Engineer: The target is 5-formyltetrahydrofolate cyclo-ligase from Alphaproteobacteria.

Target sequence: MTDLAARKASARKTAFAARKSAFAAGQGEACDHLLAALMRFSGAPLAGYLPIRSEIDPRPAMAAHRGTVGVPVIADAGQPLTFRAWTPEAPLIPGPFGAFVPETGAEIAPRVLIVPLVAFDRRGYRLGYGGGFYDRTLERLRAAGPVTAIGFAFAAQELDTVPVEPTDQPLDLIVTETGPILPPPRDSLRDPGRG

Starting minibinder: MKEFKKAIKEMYEIAENKELSIKEIAKELKKKIKEYEEELKEYMSSDQLETLIMLVEMLEDDGDEDALEELKFFLMIFL

Here is the predicted structure of the unmutated complex.
Amino acid sequence: MTDLAARKASARKTAFAARKSAFAAGQGEACDHLLAALMRFSGAPLAGYLPIRSEIDPRPAMAAHRGTVGVPVIADAGQPLTFRAWTPEAPLIPGPFGAFVPETGAEIAPRVLIVPLVAFDRRGYRLGYGGGFYDRTLERLRAAGPVTAIGFAFAAQELDTVPVEPTDQPLDLIVTETGPILPPPRDSLRDPGRG
Amino acid sequence: MKEFKKAIKEMYEIAENKELSIKEIAKELKKKIKEYEEELKEYMSSDQLETLIMLVEMLEDDGDEDALEELKFFLMIFL
């Protein structure tokens, strides 16, 4: 299994470097583009995230969203994420895995998610951090009903092609500081191995 | 499983050791990965093990604080 795993690791290393450089330059109008993409979900429960280090920061768009907003909480290794209600004023505490979480808040079931990522391609595939949390989460949510997954990233995190597995869950939309990227509809995606 | 959990705990403790530079942390983590190689292969997927190795290499090559935070998060998944 060295071929696929090695290709994913190499792609992640390249994308981490690109993200760090883009972060230093700032995120420009990224949240304006994200908020525009979220307008059709006004009133719907939204899952955002609290950015770590050089991740692009969605919080201005999360704060402006009309509807409940939640942020990820890791329940257990190997499990889908849960989402705890968040507001811009909510006190944050360290969670069990070192990530900050709101001190209190109800669990929410998102209709639309802002998904952090390390790398993406124009087909809507992404590389995460290797934990599989968002793939398991999207699989569970999509089995229960329609949800929309919006990748949020710096444009520099784009690759020509992301190495993929059959179980990878594609994004419905990608938003960067340069604007939205609309992948093909999931039903129209070809075999990932075809050009 | 008991030796796998021990390996993860030891690596996490190394990553949190404020007495070590980031590059020293990477050096110690490489030793631990080699020490527990069979246990790690048994309980980690190939993708997970390659991700662990990649994160440690980024610490060693670049002294990258972002990679250190990512490594700590990754290890906590298995604790």

All structures and binding outcomes here are computational predictions, and none has been measured.

Is the effect on affinity of changing the binder's Asp64 to Pro and Glu70 to Lys positive, negative or null?

Analyst: Negative, by prediction, so the starting design stays the parent. Proline stiffens a loop and lysine reverses a charge on helix 4, but neither design has a reliable placement on the target, so contacts cannot explain the loss.

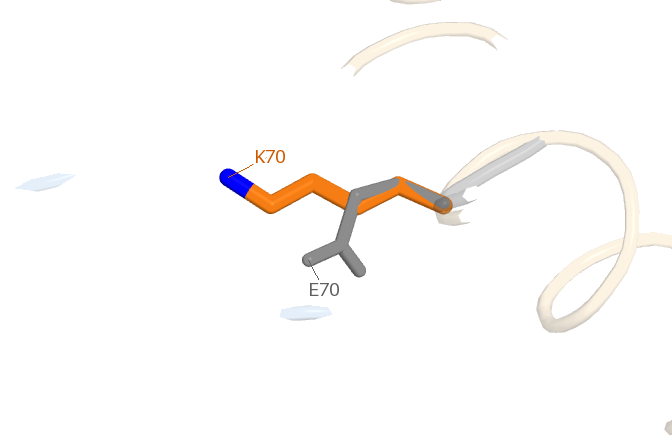
Glu70 to Lys, with the old side chain gray and the new one orange; target residues, blue in close-ups, are too distant to appear here. Here and below, any dashes link polar atoms that lie close in one sampled model; the text follows the consensus of the predictions, so the two can differ.

Engineer: If I introduce Thr51 to Ile, Asp64 to Asn and Glu65 to Lys, what happens to binding?

Analyst: Predicted binding stays about level, and the parent is unchanged. Helix 3 gains a hydrophobic side chain while the loop and helix 4 each lose an acid, but the binding mode remains uncertain.

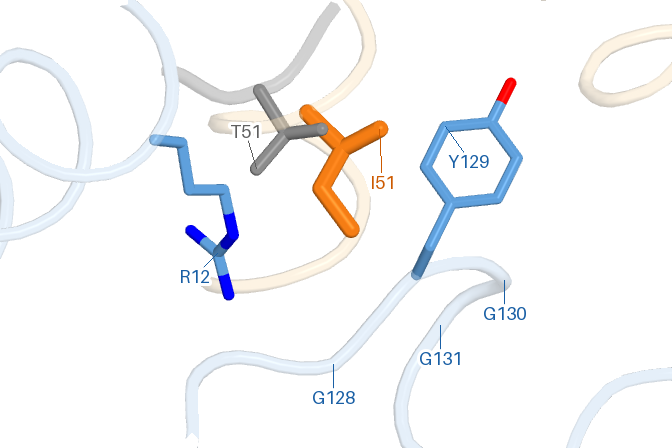
Thr51 to Ile, with target Arg12, Tyr129 and Gly130.

Engineer: Rank Asp47 to Ser, Thr51 to Val and Asp61 to Ala against the parent: which binds more strongly?

Analyst: The parent is predicted to, so it stays. These changes strip two acids and the threonine hydroxyl from helix 3, with no dependable pose to show why that matters.

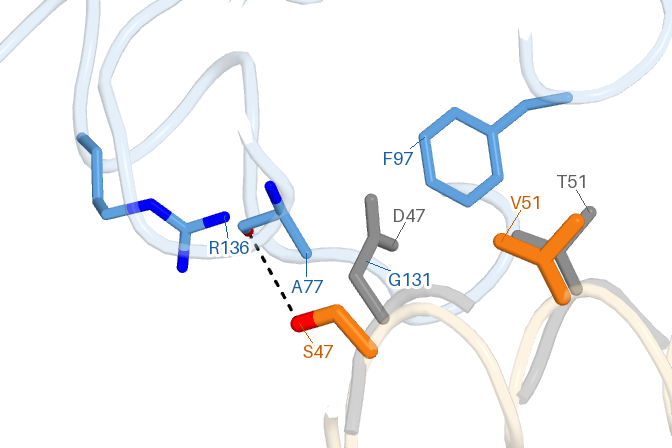
Asp47 to Ser and Thr51 to Val, overlaid near target Ala77, Phe97, Gly131 and Arg136.

Engineer: Is the effect of Glu65 to Ala with Asp66 to Glu positive, negative or null?

Analyst: Essentially null in the predictions, so neither is kept. Helix 4 loses one acid and has its neighbour lengthened, and the binder still lacks a convincing placement.

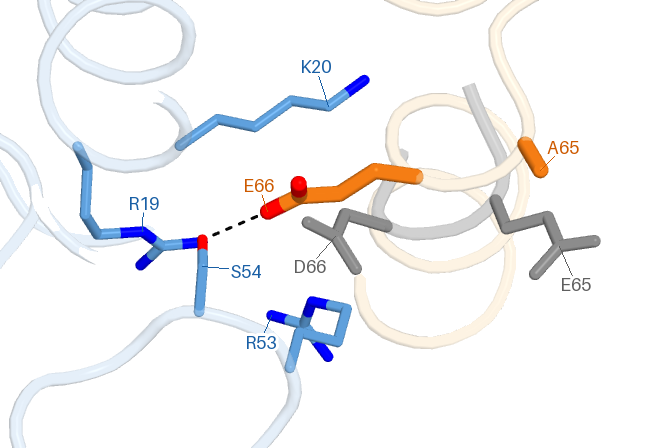
Asp66 to Glu and Glu65 to Ala, with target Arg19, Lys20, Arg53 and Ser54.

Engineer: What happens to binding with Glu50 to Arg and Glu70 to Lys?

Analyst: It is expected to decrease, and the parent stands. Helices 3 and 4 each trade an acid for a base. Both designs with Lys70 fare worse, so added positive charge may be unwelcome, though neither isolates it or offers trustworthy contacts.

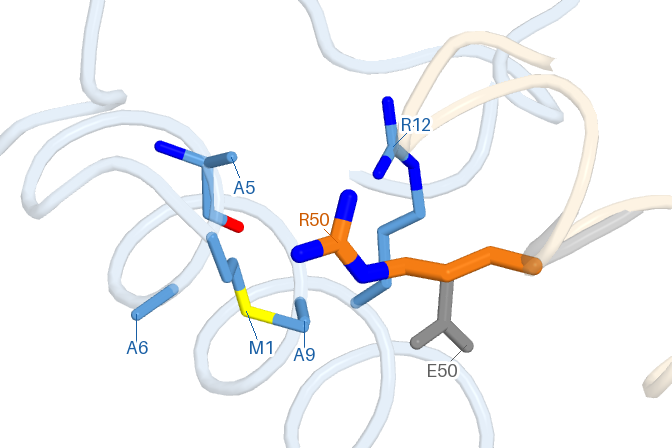
Glu50 to Arg, overlaid near target Ala5, Ala6, Ala9 and Arg12.

Engineer: Which binds more strongly, the parent or a design with Gln48 to Asp and Asp66 to Glu?

Analyst: The new design is predicted stronger and becomes the parent. It also has a well-defined pose. Asp48 on helix 3 hydrogen-bonds to the backbone of target Gly131. Glu66 on helix 4 forms a salt bridge with target Arg19, rests against target Lys20 and Arg53, and hydrogen-bonds to target Ser54 and its backbone. Glutamate's extra reach may suit this basic patch, but it brought no gain alongside Ala65, so it cannot take sole credit.

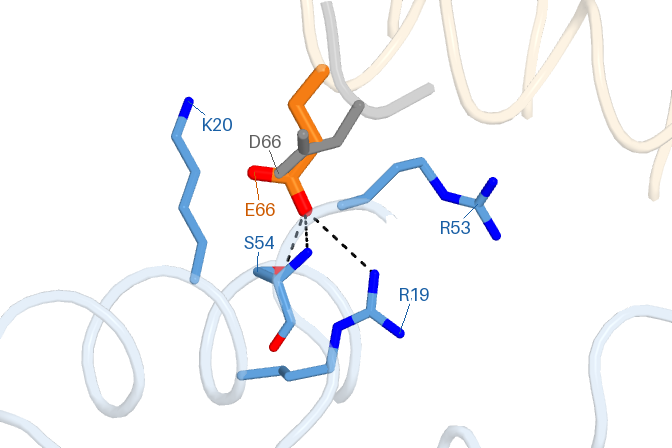
Asp66 to Glu, with target Arg19, Lys20, Arg53 and Ser54.

Engineer: Are Asp47 to Tyr, Met58 to Tyr, Glu66 to Tyr and Phe73 to Trp together positive, negative or null?

Analyst: Strongly negative for predicted affinity, and they are dropped. In the parent, Asp47 pairs with target Arg12 and Glu66 with target Arg19. Met58 lies against target Lys13 and Phe16, and Phe73 against target Ile52 and Ala99. The pose becomes unreliable, plausibly because the large rings remove both salt bridges and crowd the interface.

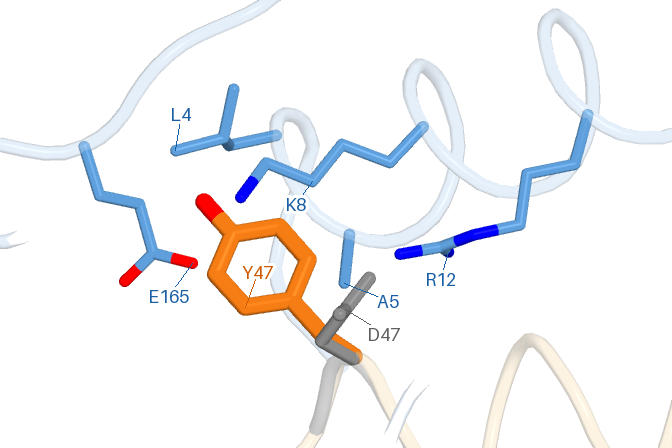
Asp47 to Tyr, overlaid near target Lys8, Arg12 and Glu165.

Engineer: Suppose I introduce Leu55 to Ile, Asp61 to Tyr, Asp64 to Lys and Ile77 to Val. What happens to binding?

Analyst: Predicted binding falls sharply, so the parent stays. There, Asp61 and the loop's Asp64 form salt bridges with target Lys13 and Lys20, respectively. Leu55 grazes target Phe16, and Ile77 meets target Phe133. The new design has no clear placement. Removing both acids and putting lysine near lysine could be responsible, though the hydrophobic changes may contribute.

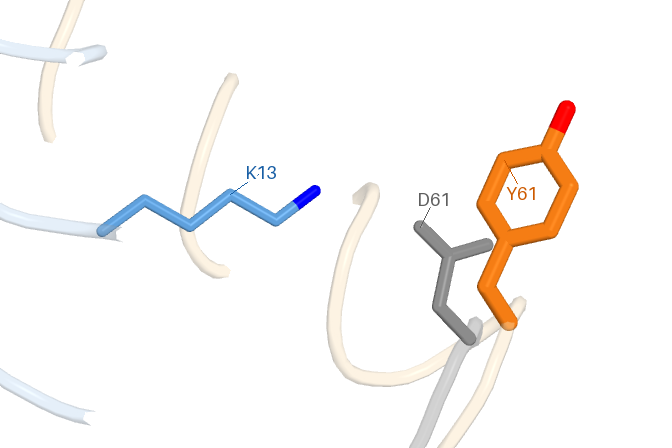
Asp61 to Tyr, overlaid near target Lys13.

Engineer: How do Thr51 to Val, Leu55 to Tyr and Glu70 to Leu rank against the parent?

Analyst: Far stronger by prediction, making this the new parent. On helix 3, Val51 packs against target Arg12, where threonine made a hydrogen bond. Tyr55 turns leucine's glancing contact with target Phe16 into full packing and hydrogen-bonds to the backbone of target Tyr129. On helix 4, Leu70 gives up glutamate's salt bridges to target Arg19 and Arg53 but stays against target Phe16 and Tyr129. That aromatic patch probably prefers nonpolar cover to a charge, although no change is isolated. The gain comes despite binder Phe73 losing contact with target Ala99.

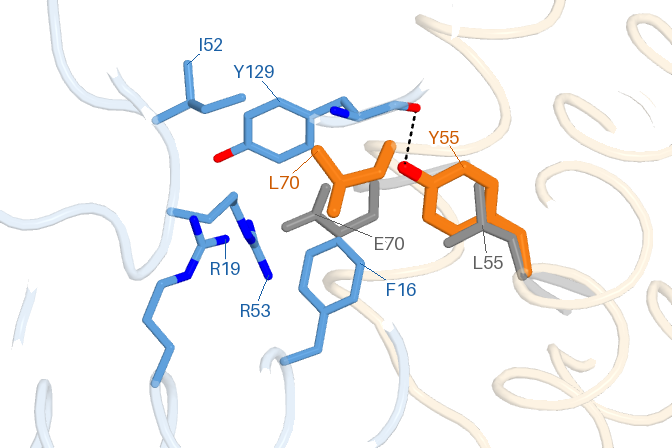
Glu70 to Leu and Leu55 to Tyr, with target Phe16, Arg19, Arg53 and Tyr129.

Engineer: Is the effect of Tyr55 to Leu, Glu65 to Asp and Glu66 to Val positive, negative or null?

Analyst: The computed effect is heavily negative, so the parent remains. Glu65 only brushes target Arg53, so the likelier causes are losing Tyr55's ring against target Phe16 and Glu66's bonds to target Arg19 and Ser54, which valine's side chain cannot make. No reliable pose survives.

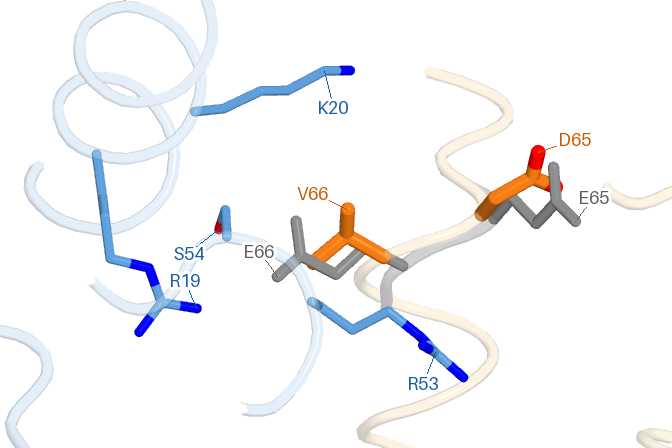
Glu66 to Val and Glu65 to Asp, with target Arg19, Lys20, Arg53 and Ser54.

Engineer: What happens if I introduce Met58 to Asp and Ile77 to Leu?

Analyst: Modelled binding drops steeply, and neither is kept. Met58 covers target Lys13 and Phe16, whereas the short, charged aspartate hardly reaches the latter. Leu77 keeps isoleucine's contact with target Phe133 but loses target Ala77. Elsewhere, binder Glu50 leaves target Ala6, and binder Glu66 loses its bonds to target Arg19 and the Ser54 backbone, suggesting that poorer packing shifts the wider interface.

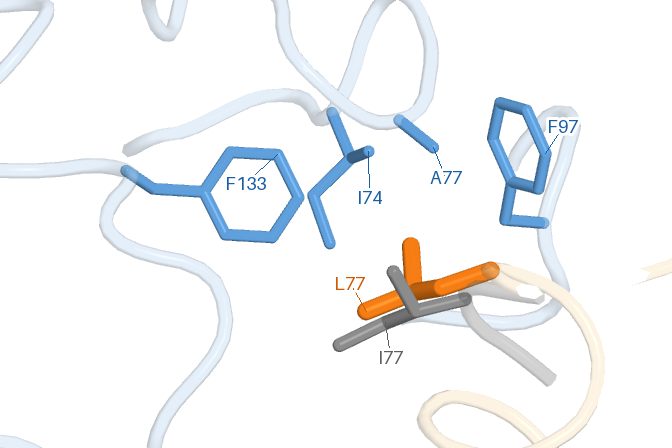
Ile77 to Leu, with target Ile74, Ala77, Phe97 and Phe133.

Engineer: Rank Ser45 to Thr, Ser46 to Ala, Phe73 to Ile and Met76 to Gly against the parent.

Analyst: The new design is predicted stronger and takes over as parent, though the contacts do not explain why. Loop position 45 has no lasting contact either way, and position 46 stays marginal, near target Ala5. On helix 4, Phe73 lay against target Ile74 and Phe97, and Met76 against target Phe97 and Gly98. Their smaller replacements only skim the target around Phe97. Binder Glu66 regains contact with target Lys20, while binder Tyr55 loses its hydrogen bond.

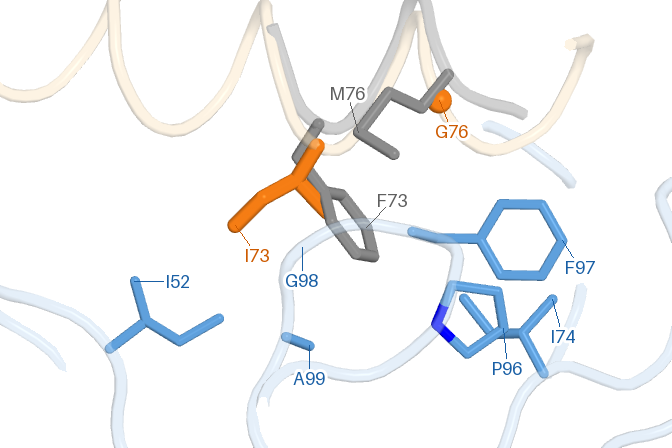
Phe73 to Ile and Met76 to Gly, with target Ile52, Ile74, Phe97 and Gly98.

Engineer: Are Asp48 to Gln, Leu49 to Tyr and Phe74 to Leu positive, negative or null for affinity?

Analyst: Very negative, as predicted, so the parent holds. Gln48 loses aspartate's hydrogen bond to target Gly131, and Leu74 loses the ring's packing against target Gly130. Position 49 makes no consistent contact with either side chain. Glycines leave the target's backbone exposed, which may suit a short hydrogen-bond acceptor and a flat ring.

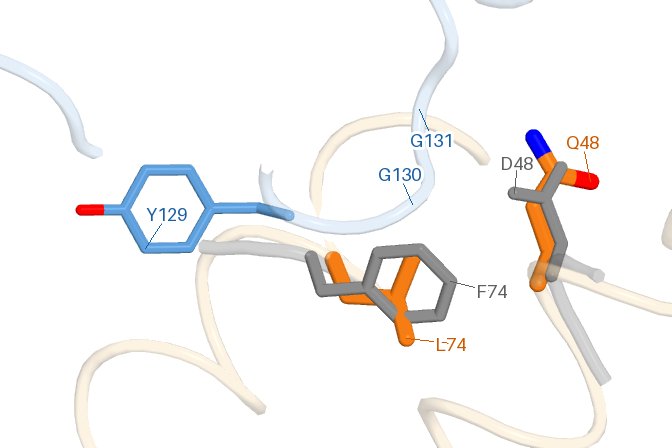
Asp48 to Gln and Phe74 to Leu, with target Tyr129, Gly130 and Gly131.

Engineer: What happens to binding with Glu50 to Ala, Met54 to Arg, Asp61 to Phe and Glu65 to Leu?

Analyst: It is predicted to decrease greatly, and the parent is retained. There, Met54 nestles among target Ala9, Arg12, Lys13 and Phe16, and Glu50 lies against target Ala5 and Ala6. Asp61 and Glu65 make only faint contacts. The new pose is uncertain, but arginine beside two basic target residues is a plausible cause.

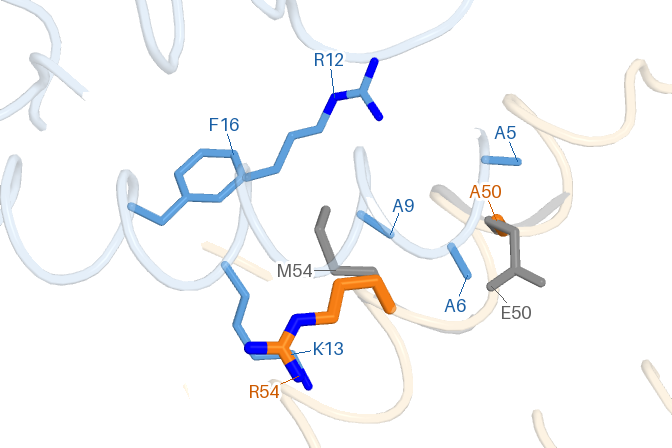
Met54 to Arg and Glu50 to Ala, overlaid near target Ala5, Ala6, Arg12, Lys13 and Phe16.

Engineer: Which binds more strongly, the parent or a design with Glu16 to Lys, Leu29 to Ile and Leu75 to Ile?

Analyst: Neither; they look equivalent in the predictions, so the parent stays. These positions, on helices 1, 2 and 4, make no persistent target contact before or after. Binder Phe78 picks up a contact with target Ala77, without evident benefit.

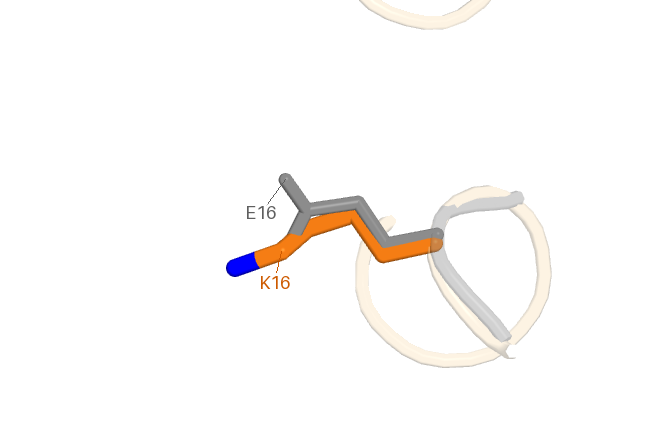
Glu16 to Lys, with no target residue near enough to draw.

Engineer: Which design is best overall?

Analyst: The one carrying Ser45 to Thr, Ser46 to Ala, Gln48 to Asp, Thr51 to Val, Leu55 to Tyr, Asp66 to Glu, Glu70 to Leu, Phe73 to Ile and Met76 to Gly. It has a confidently modelled interface and is predicted to bind far better than the start.

Final sequence: MKEFKKAIKEMYEIAENKELSIKEIAKELKKKIKEYEEELKEYMTADDLEVLIMYVEMLEDDGDEEALELLKIFLGIFL

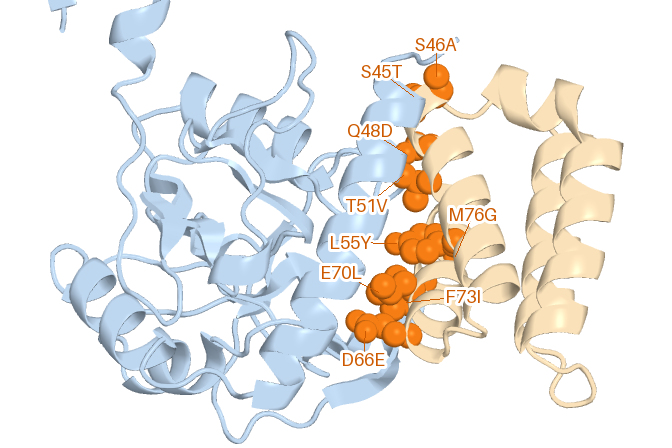
The final complex, with the target pale blue, the binder pale orange and side chains that differ from the start as orange spheres.

Engineer: What does this target want from a binder?

Analyst: The predictions favor a hydrophobic face on helices 3 and 4, bordered by acids. Binder Met54, Tyr55, Met58 and Leu70 surround target Phe16. Val51 meets target Arg12, Phe74 covers target Gly130, and Ile77 meets target Ala77 and Phe133. Around them, binder Asp47, Glu57, Asp64, Glu66 and Glu69 pair with target Arg12, Lys13, Lys20, Arg19 and Arg53, respectively, while Asp48 bonds to the backbone of target Gly131.

The predictions disfavor binders with charges at 54, 58 or 70, replacements for Asp47, Asp48 or Glu66, or leucine in place of Tyr55, Phe74 or Ile77. Smaller side chains are tolerated at 73 and 76. Because the changes come in groups, each single-position preference remains an inference.